Biochemist: Which surface of the target, an ArsC family transcriptional regulator, does this nanobody cover?

The target sequence is: MLTIYVIHNCDTCRKAIKALDASGHPYQVHDLRKDGVSAALLEHILERVPVMTLLNKRSTTWRNLSDADKSGVDTDDLDSNKVRSLLMANPTLIKRPLLDTGDEIRVGYRDGDYDNL

The starting nanobody is: ELQLVESGGGLVQAGGSLTVSCAASGRSLSNYGMGWSRQAPGKERELVAGIEIFGDTEYADTVKGRFTISRDNAKNTLYLQMNSLKPEDTAMYYCAAFLGSFRKGPPMYWGQGTQVTVSG

Here is the predicted structure of the unmutated complex.
Amino acid sequence: MLTIYVIHNCDTCRKAIKALDASGHPYQVHDLRKDGVSAALLEHILERVPVMTLLNKRSTTWRNLSDADKSGVDTDDLDSNKVRSLLMANPTLIKRPLLDTGDEIRVGYRDGDYDNL
Amino acid sequence: ELQLVESGGGLVQAGGSLTVSCAASGRSLSNYGMGWSRQAPGKERELVAGIEIFGDTEYADTVKGRFTISRDNAKNTLYLQMNSLKPEDTAMYYCAAFLGSFRKGPPMYWGQGTQVTVSG
């Protein structure tokens, strides 16, 4: 079962979903903002995607964080409790889309990325 | 899980209009391709209108121009506005939710249906 994690106002997410539609594979959608990010979901993602790969540093949310808030999140000395709290409270800090194929989680989307599903 | 409950069916005269609704609970409709199917007595169920996750719509030729599918994500409700109704539109109308596109996959969830009867 494919699961795609999105935010519905995301243009890249729209492109990814159109590509999934074209593939004919069944899939589930999880909206990171509307459906939320539980601790269990975040653990599932972080087991498969490094924090530094997952962080959306291009978001306005990230740019508005203080240096104190970024400490332990954007460095080699990761604070796992702080990372969890920050991402659960701020879903826009999570890169999207994320495609969970059951075997891996693919981060982001560019044209053609889902041709090999 | 996603539960779908239709309402708004009834008796209407030919040429009239009717809106049927599908209230969803358990999950957000915004995550699914959605559709309306109908089944007349002695006939197979047919998809008459569909709406994709991002809003693209498609209609069966027999209802195009007369029926409009829409979705209110804040109310978690799917609608079918039926205008210029004909006796041939008489059927049980079912709401359906799809894993992915309504064009590609079988529906995952069905409602119980609401009866629409067009007289005259």

Structural biologist: It covers a helix face running from Arg14 to Asp21, the following loop and strand from Gly24 to Val29, and the loop residues Met1, His8 and Asp35. All structures here are computer models, and the effects on binding are predicted by assessing those models, not measured. Numbering is sequential along each chain, with no antibody scheme.

Biochemist: What does p.Phe54Arg do in the binder's CDR2?

Structural biologist: It is expected to reduce affinity relative to the start. Phe54 rests against the target's His8, Cys13, Arg14 and Ile17, whereas the arginine candidate cannot be placed reliably. A charged group probably suits this partly nonpolar patch poorly.

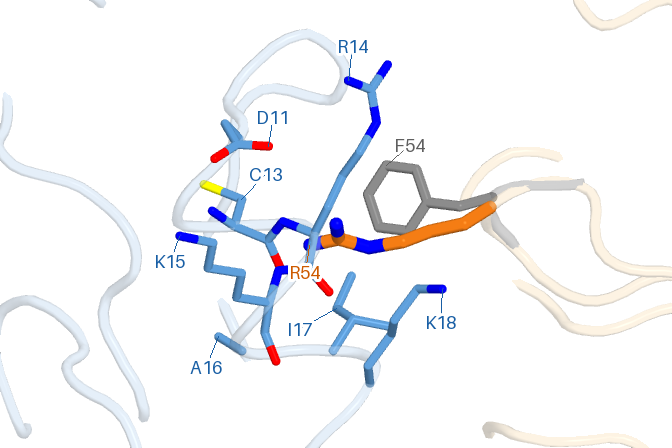
The p.Phe54Arg mutation overlaid on the earlier pose, with the old side chain gray, the new one orange and target residues, including Arg14 and Ile17, blue. These views use one predicted model apiece and draw its polar contacts as dashes; the text follows the consensus of the predictions, so the two can differ.

Biochemist: And the opposite charge, p.Phe54Glu?

Structural biologist: The modelled interface deteriorates sharply, and no dependable binding geometry emerges. Although the target's Arg14 and Lys18 are nearby, their attraction apparently cannot repay the loss of the ring's packing.

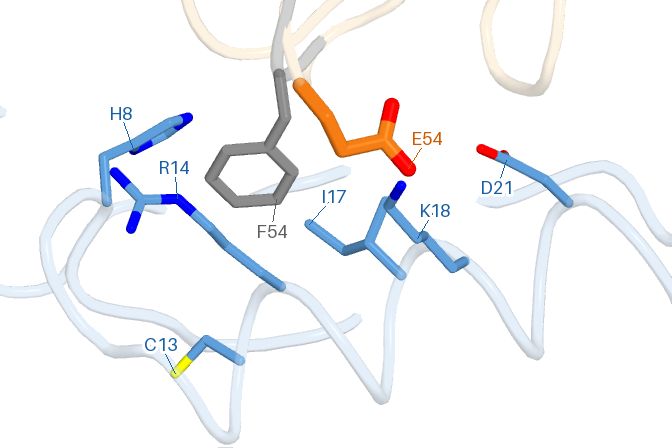
The p.Phe54Glu mutation overlaid on the earlier pose, near target Arg14, Ile17 and Lys18.

Biochemist: What about p.Ile53Trp, next door?

Structural biologist: This candidate is expected to reduce affinity greatly. Ile53 makes hydrophobic contact with the target's Ile17 and Tyr27. The much larger indole may not fit there, though its placement is too uncertain to show a clash.

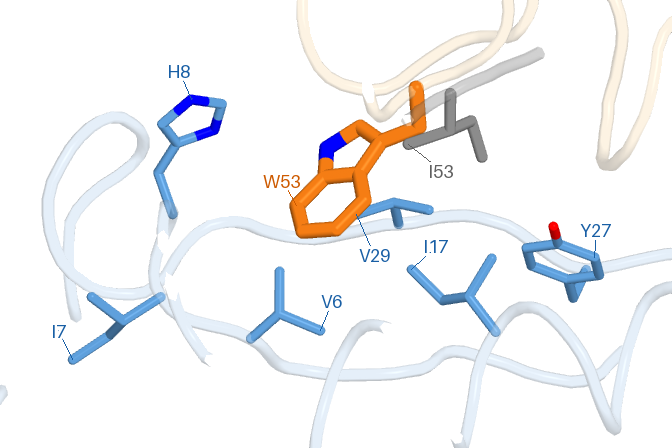
The p.Ile53Trp mutation with target Ile17, Tyr27 and Val29.

Biochemist: How does p.Lys104Arg fare in CDR3?

Structural biologist: Predicted affinity is essentially unchanged, so lysine stays. Lys104 lies against the target's Gly24, while arginine instead hydrogen-bonds to the backbone of Asp21. The binder's Ser101 gains a backbone hydrogen bond to Asp21, but its Phe54 loses contact with target His8. These changes may cancel out.

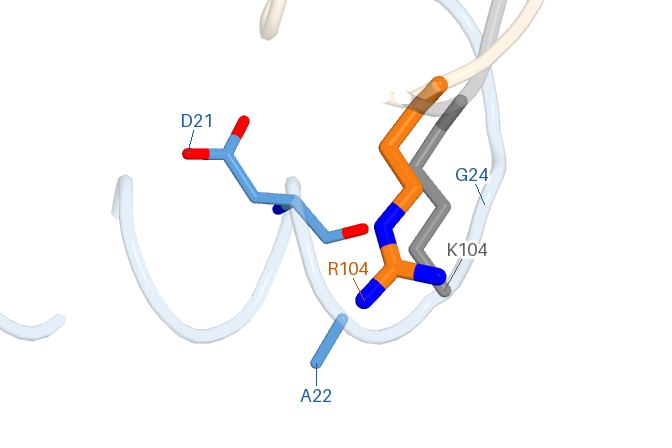
The p.Lys104Arg mutation with target Asp21, Ala22 and Gly24.

Biochemist: What happens with p.Leu99Ile in the same loop?

Structural biologist: The modelled interface deteriorates markedly. Leu99 sits against the target's Met1, and the isoleucine candidate has no trustworthy orientation. Both residues are hydrophobic, so shape is the likely issue: isoleucine branches closer to the backbone.

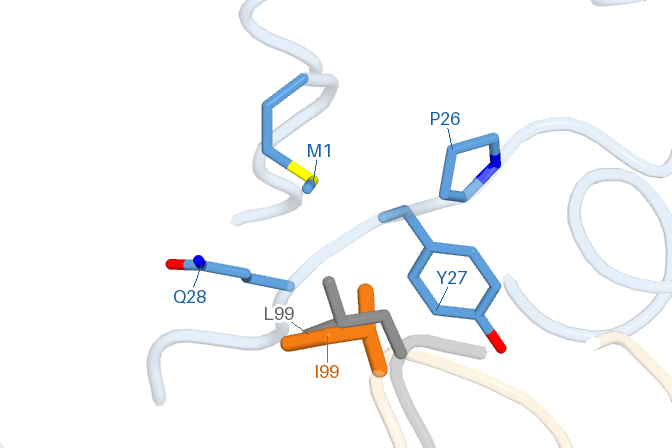
The p.Leu99Ile mutation with target Met1, Pro26 and Tyr27.

Biochemist: And p.Leu99Tyr?

Structural biologist: That is expected to reduce affinity. The model leaves it unclear what replaces leucine's contact with target Met1. A flat, longer side chain may fit that spot less comfortably.

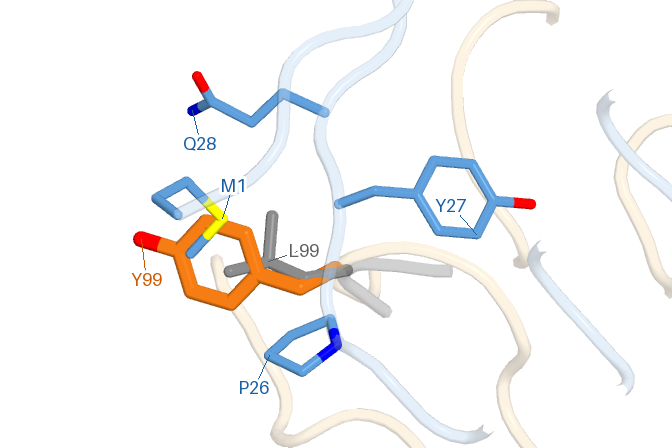
The p.Leu99Tyr mutation beside target Met1 and Pro26 to Gln28.

Biochemist: What comes of p.Ser101Gly, also in CDR3?

Structural biologist: It is expected to reduce affinity substantially. Ser101 touches the target's Asp21, and with glycine the binder's position becomes uncertain. Removing the side chain could both sacrifice that contact and loosen the loop.

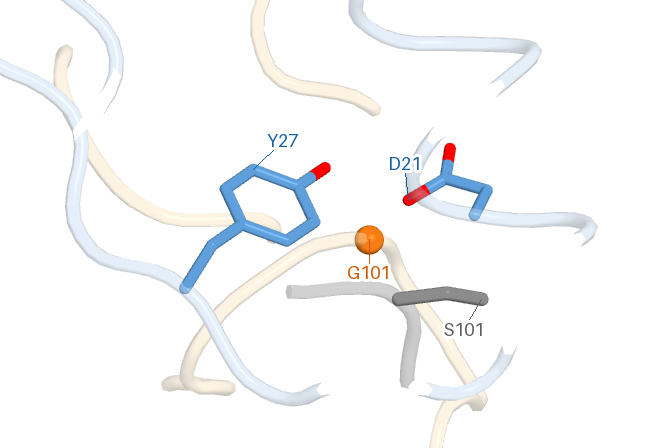
The p.Ser101Gly mutation with target Asp21 and Tyr27.

Biochemist: Back in CDR2, what does p.Phe54Asp give?

Structural biologist: The modelled interface deteriorates severely, leaving no convincing arrangement. Short, charged aspartate seems unable to cover the target surface around Ile17 as phenylalanine does, which agrees with the glutamate result.

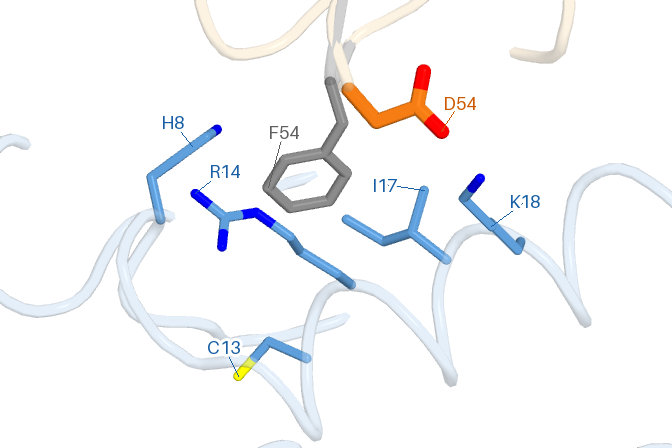
The p.Phe54Asp mutation overlaid on the earlier pose, near target His8, Arg14 and Ile17.

Biochemist: How about p.Gly100Thr in CDR3?

Structural biologist: A large reduction in affinity is expected. Gly100 only grazes the target's Asp21 and Tyr27, and the threonine candidate cannot be positioned with confidence. Glycine may allow a close approach or a backbone conformation that a branched residue hinders.

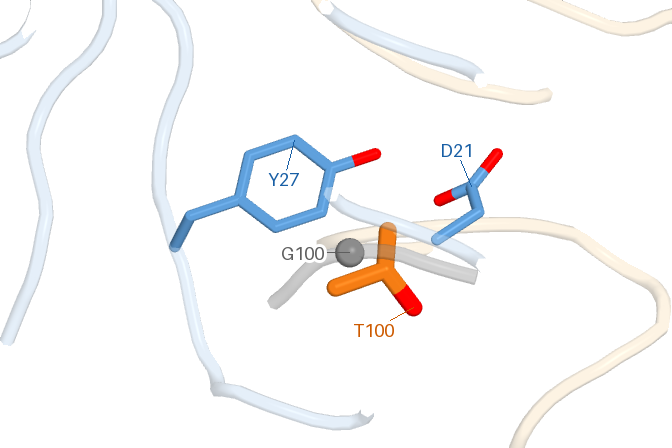
The p.Gly100Thr mutation with target Asp21 and Tyr27.

Biochemist: And the more flexible side chain of p.Gly100Gln?

Structural biologist: Again the modelled interface deteriorates greatly. Glycine's light contact gives way to an unresolved fit, suggesting that the difficulty extends beyond threonine's branching to added bulk in general.

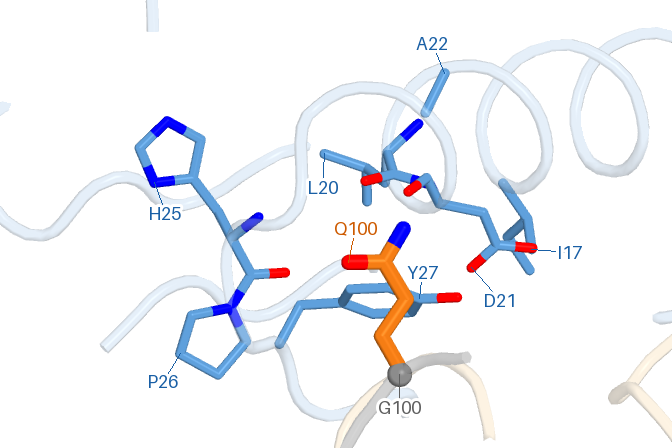
The p.Gly100Gln mutation overlaid on the earlier pose, near target Leu20, Asp21 and Tyr27.

Biochemist: What is the prediction for p.Ser101Arg?

Structural biologist: It is expected to reduce affinity strongly. Serine's contact with target Asp21 might suggest an opening for a salt bridge, but no reliable complex supports one. Arginine is possibly too long for a partner so close.

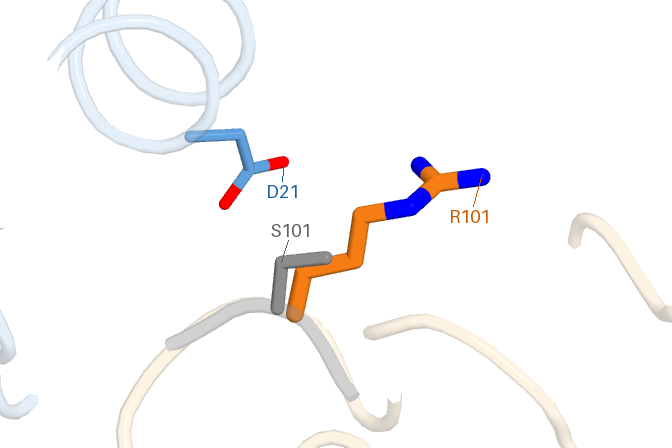
The p.Ser101Arg mutation with target Asp21.

Biochemist: Where does p.Leu99Phe come out?

Structural biologist: The modelled interface deteriorates steeply. Leucine's fit against target Met1 has no credible counterpart in this candidate, again pointing to shape over hydrophobicity alone. The contacts do not explain why tyrosine costs less.

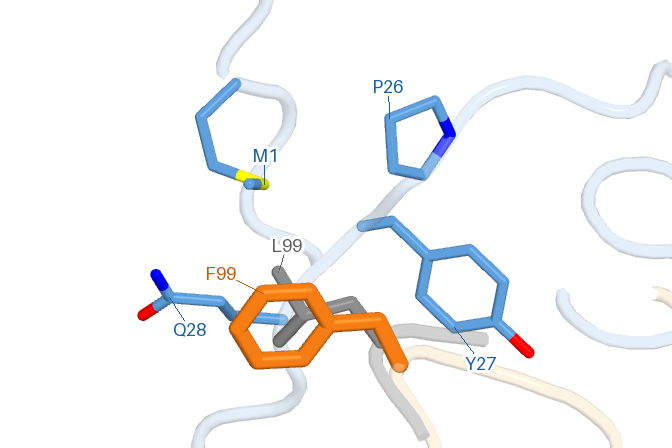
The p.Leu99Phe mutation with target Met1, Tyr27 and Gln28.

Biochemist: In CDR1, what does p.Asn31Leu do?

Structural biologist: It is expected to reduce affinity, so the start remains the best design so far. Asn31 touches the target's Val29 and hydrogen-bonds to its backbone and to Asp35. Leucine's placement is doubtful, but its side chain cannot form those bonds, which plausibly accounts for the loss.

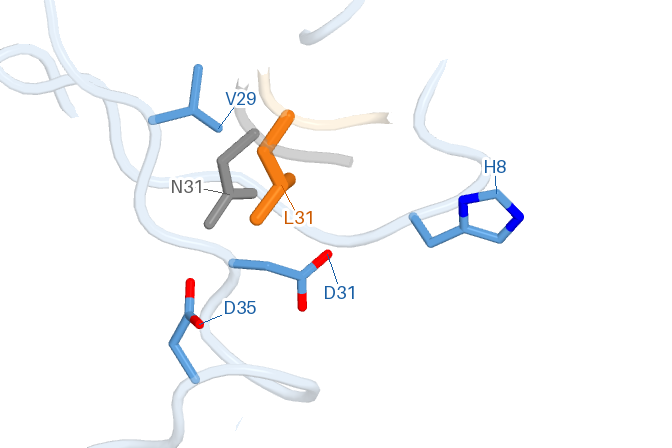
The p.Asn31Leu mutation with target Val29 and Asp35.

Biochemist: And its neighbour, p.Ser30Tyr?

Structural biologist: This mutation is expected to enhance affinity, and the candidate becomes the best design so far. Ser30 offers only a backbone hydrogen bond to the target's His8. Tyrosine keeps it, lies against His8 and Lys34, and hydrogen-bonds to Asp35. A ring with a polar tip seems well suited to this charged patch, adding packing while still offering a bonding partner. Elsewhere, binder Leu99 gains contact with target Pro26, and binder Ser101 a backbone hydrogen bond to Asp21.

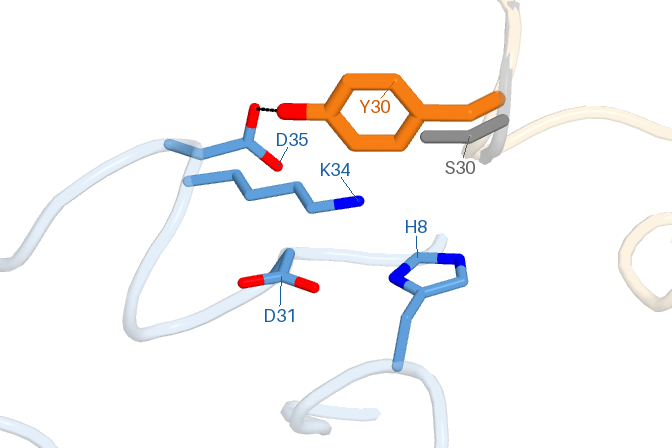
The p.Ser30Tyr mutation with target His8, Lys34 and Asp35.

Biochemist: With Tyr30 in place, what about p.Gly105Met in CDR3?

Structural biologist: The modelled interface improves, and the mutation is carried forward. Gly105 has no consistent contact with the target, whereas methionine reaches its Pro26. The flexible nonpolar chain probably helps by covering the proline ring. Binder Tyr30 also settles against target Asp35.

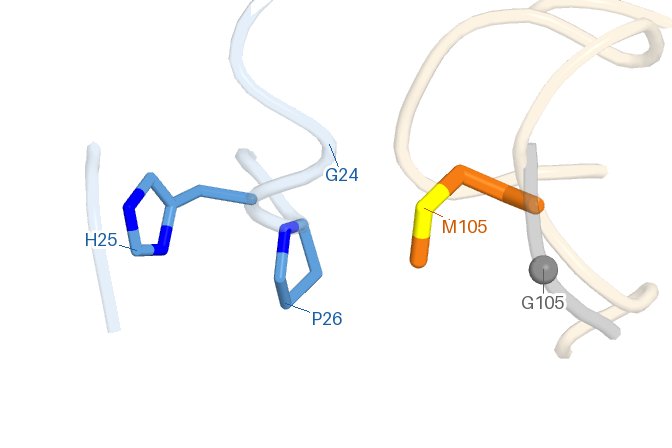
The p.Gly105Met mutation with target Gly24, His25 and Pro26.

Biochemist: On that background, how does p.Gly100Ile fare?

Structural biologist: It is expected to reduce affinity greatly against the best design so far, so glycine stays. Where Gly100 skims the target's Asp21 and Tyr27, isoleucine yields no well-defined complex. As with threonine and glutamine, there appears to be little room.

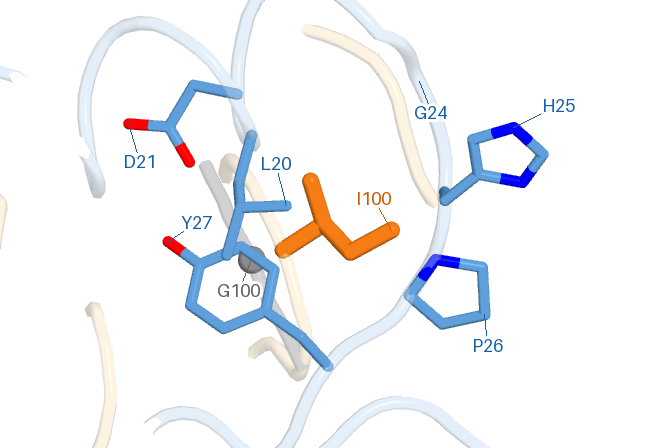
The p.Gly100Ile mutation overlaid on the earlier pose, near target Asp21, Pro26 and Tyr27.

Biochemist: What happens with p.Phe54Leu?

Structural biologist: The modelled interface improves, and Leu54 joins Tyr30 and Met105 in the best design so far. Phenylalanine here contacts the target's His8, Arg14 and Ile17. Leucine gives up His8, nestles against Arg14, Ile17 and Lys18, and makes a backbone hydrogen bond to Arg14. A smaller nonpolar group may better match the isoleucine and the hydrocarbon stems of those basic residues.

Elsewhere, binder Asn31 gains a hydrogen bond to target His8, binder Ile53 picks up packing with Ile17, and binder Lys104 bonds to the backbone of Ala22. Tyr30 loses its backbone bond to target His8 and its packing with Asp35, so the benefit may reflect a wider adjustment.

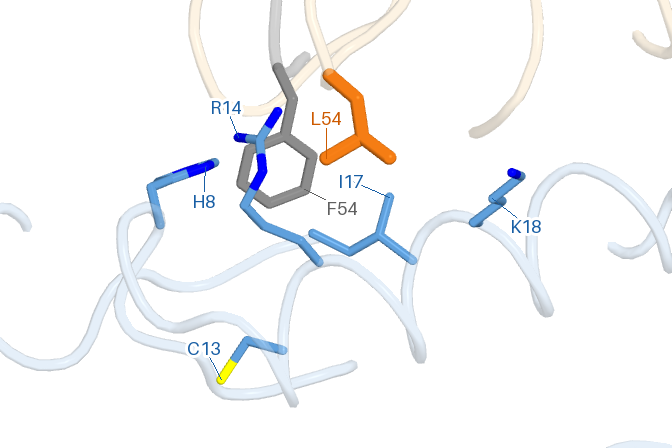
The p.Phe54Leu mutation with target Arg14, Ile17 and Lys18.

Biochemist: And p.Ser101Tyr?

Structural biologist: That is expected to reduce affinity, and serine is retained. Tyrosine still touches target Asp21, and binder Leu99 gains contact with Pro26. However, binder Met105 loses that proline, and the hydrogen bonds from Tyr30 to target Asp35 and from Asn31 to target His8 disappear. The larger ring may shift the binder enough to disturb CDR1.

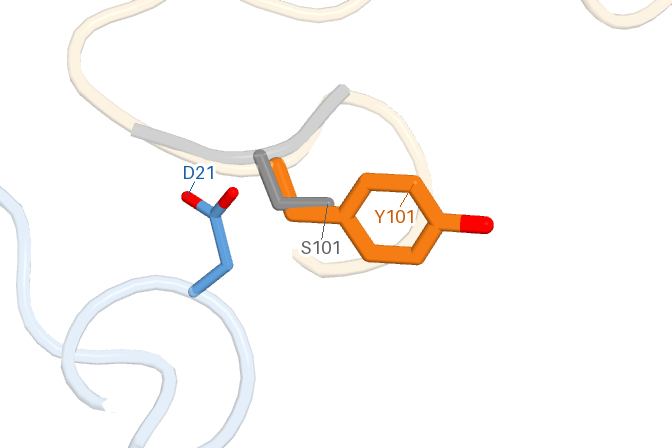
The p.Ser101Tyr mutation with target Asp21.

Biochemist: Which candidate is best overall?

Structural biologist: The one combining p.Ser30Tyr, p.Phe54Leu and p.Gly105Met. Together they are expected to enhance affinity greatly over the start, and the interface is modelled with confidence.

Its sequence is: ELQLVESGGGLVQAGGSLTVSCAASGRSLYNYGMGWSRQAPGKERELVAGIEILGDTEYADTVKGRFTISRDNAKNTLYLQMNSLKPEDTAMYYCAAFLGSFRKMPPMYWGQGTQVTVSG

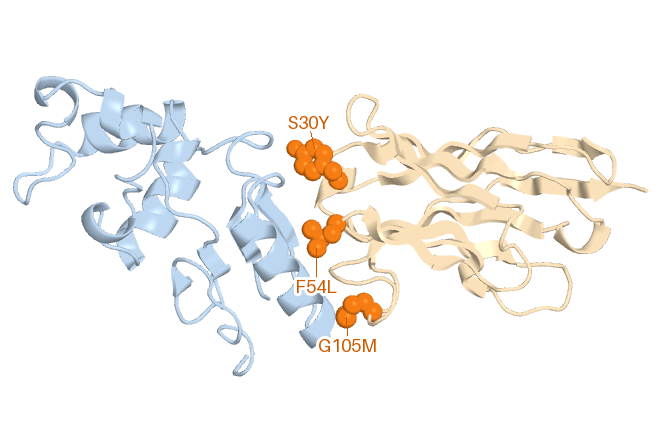
The whole complex, with the target pale blue, the binder pale orange and the side chains from p.Ser30Tyr, p.Phe54Leu and p.Gly105Met as orange spheres.

Biochemist: What does this target want from a binder?

Structural biologist: In CDR1, the predictions favor side chains that both pack and hydrogen-bond: Tyr30 against the target's His8, Lys34 and Asp35, and Asn31 against His8, Val29 and Asp35. In CDR2 they favor medium-sized aliphatic residues, with Ile53 on target Ile17 and Tyr27, and Leu54 along the helix at Arg14, Ile17 and Lys18.

In CDR3 they favor Leu99, which covers target Met1 and pairs backbone to backbone with Tyr27, followed by glycine at 100 and a small serine at 101 beside target Asp21. Met105 supplies nonpolar contact with target Pro26, while lysine and arginine look comparable at binder position 104.

The predictions argue against charge at binder position 54, tryptophan at 53, leucine at 31, isoleucine or aromatic rings at 99, added bulk at 100, and either removing or greatly enlarging the side chain at 101.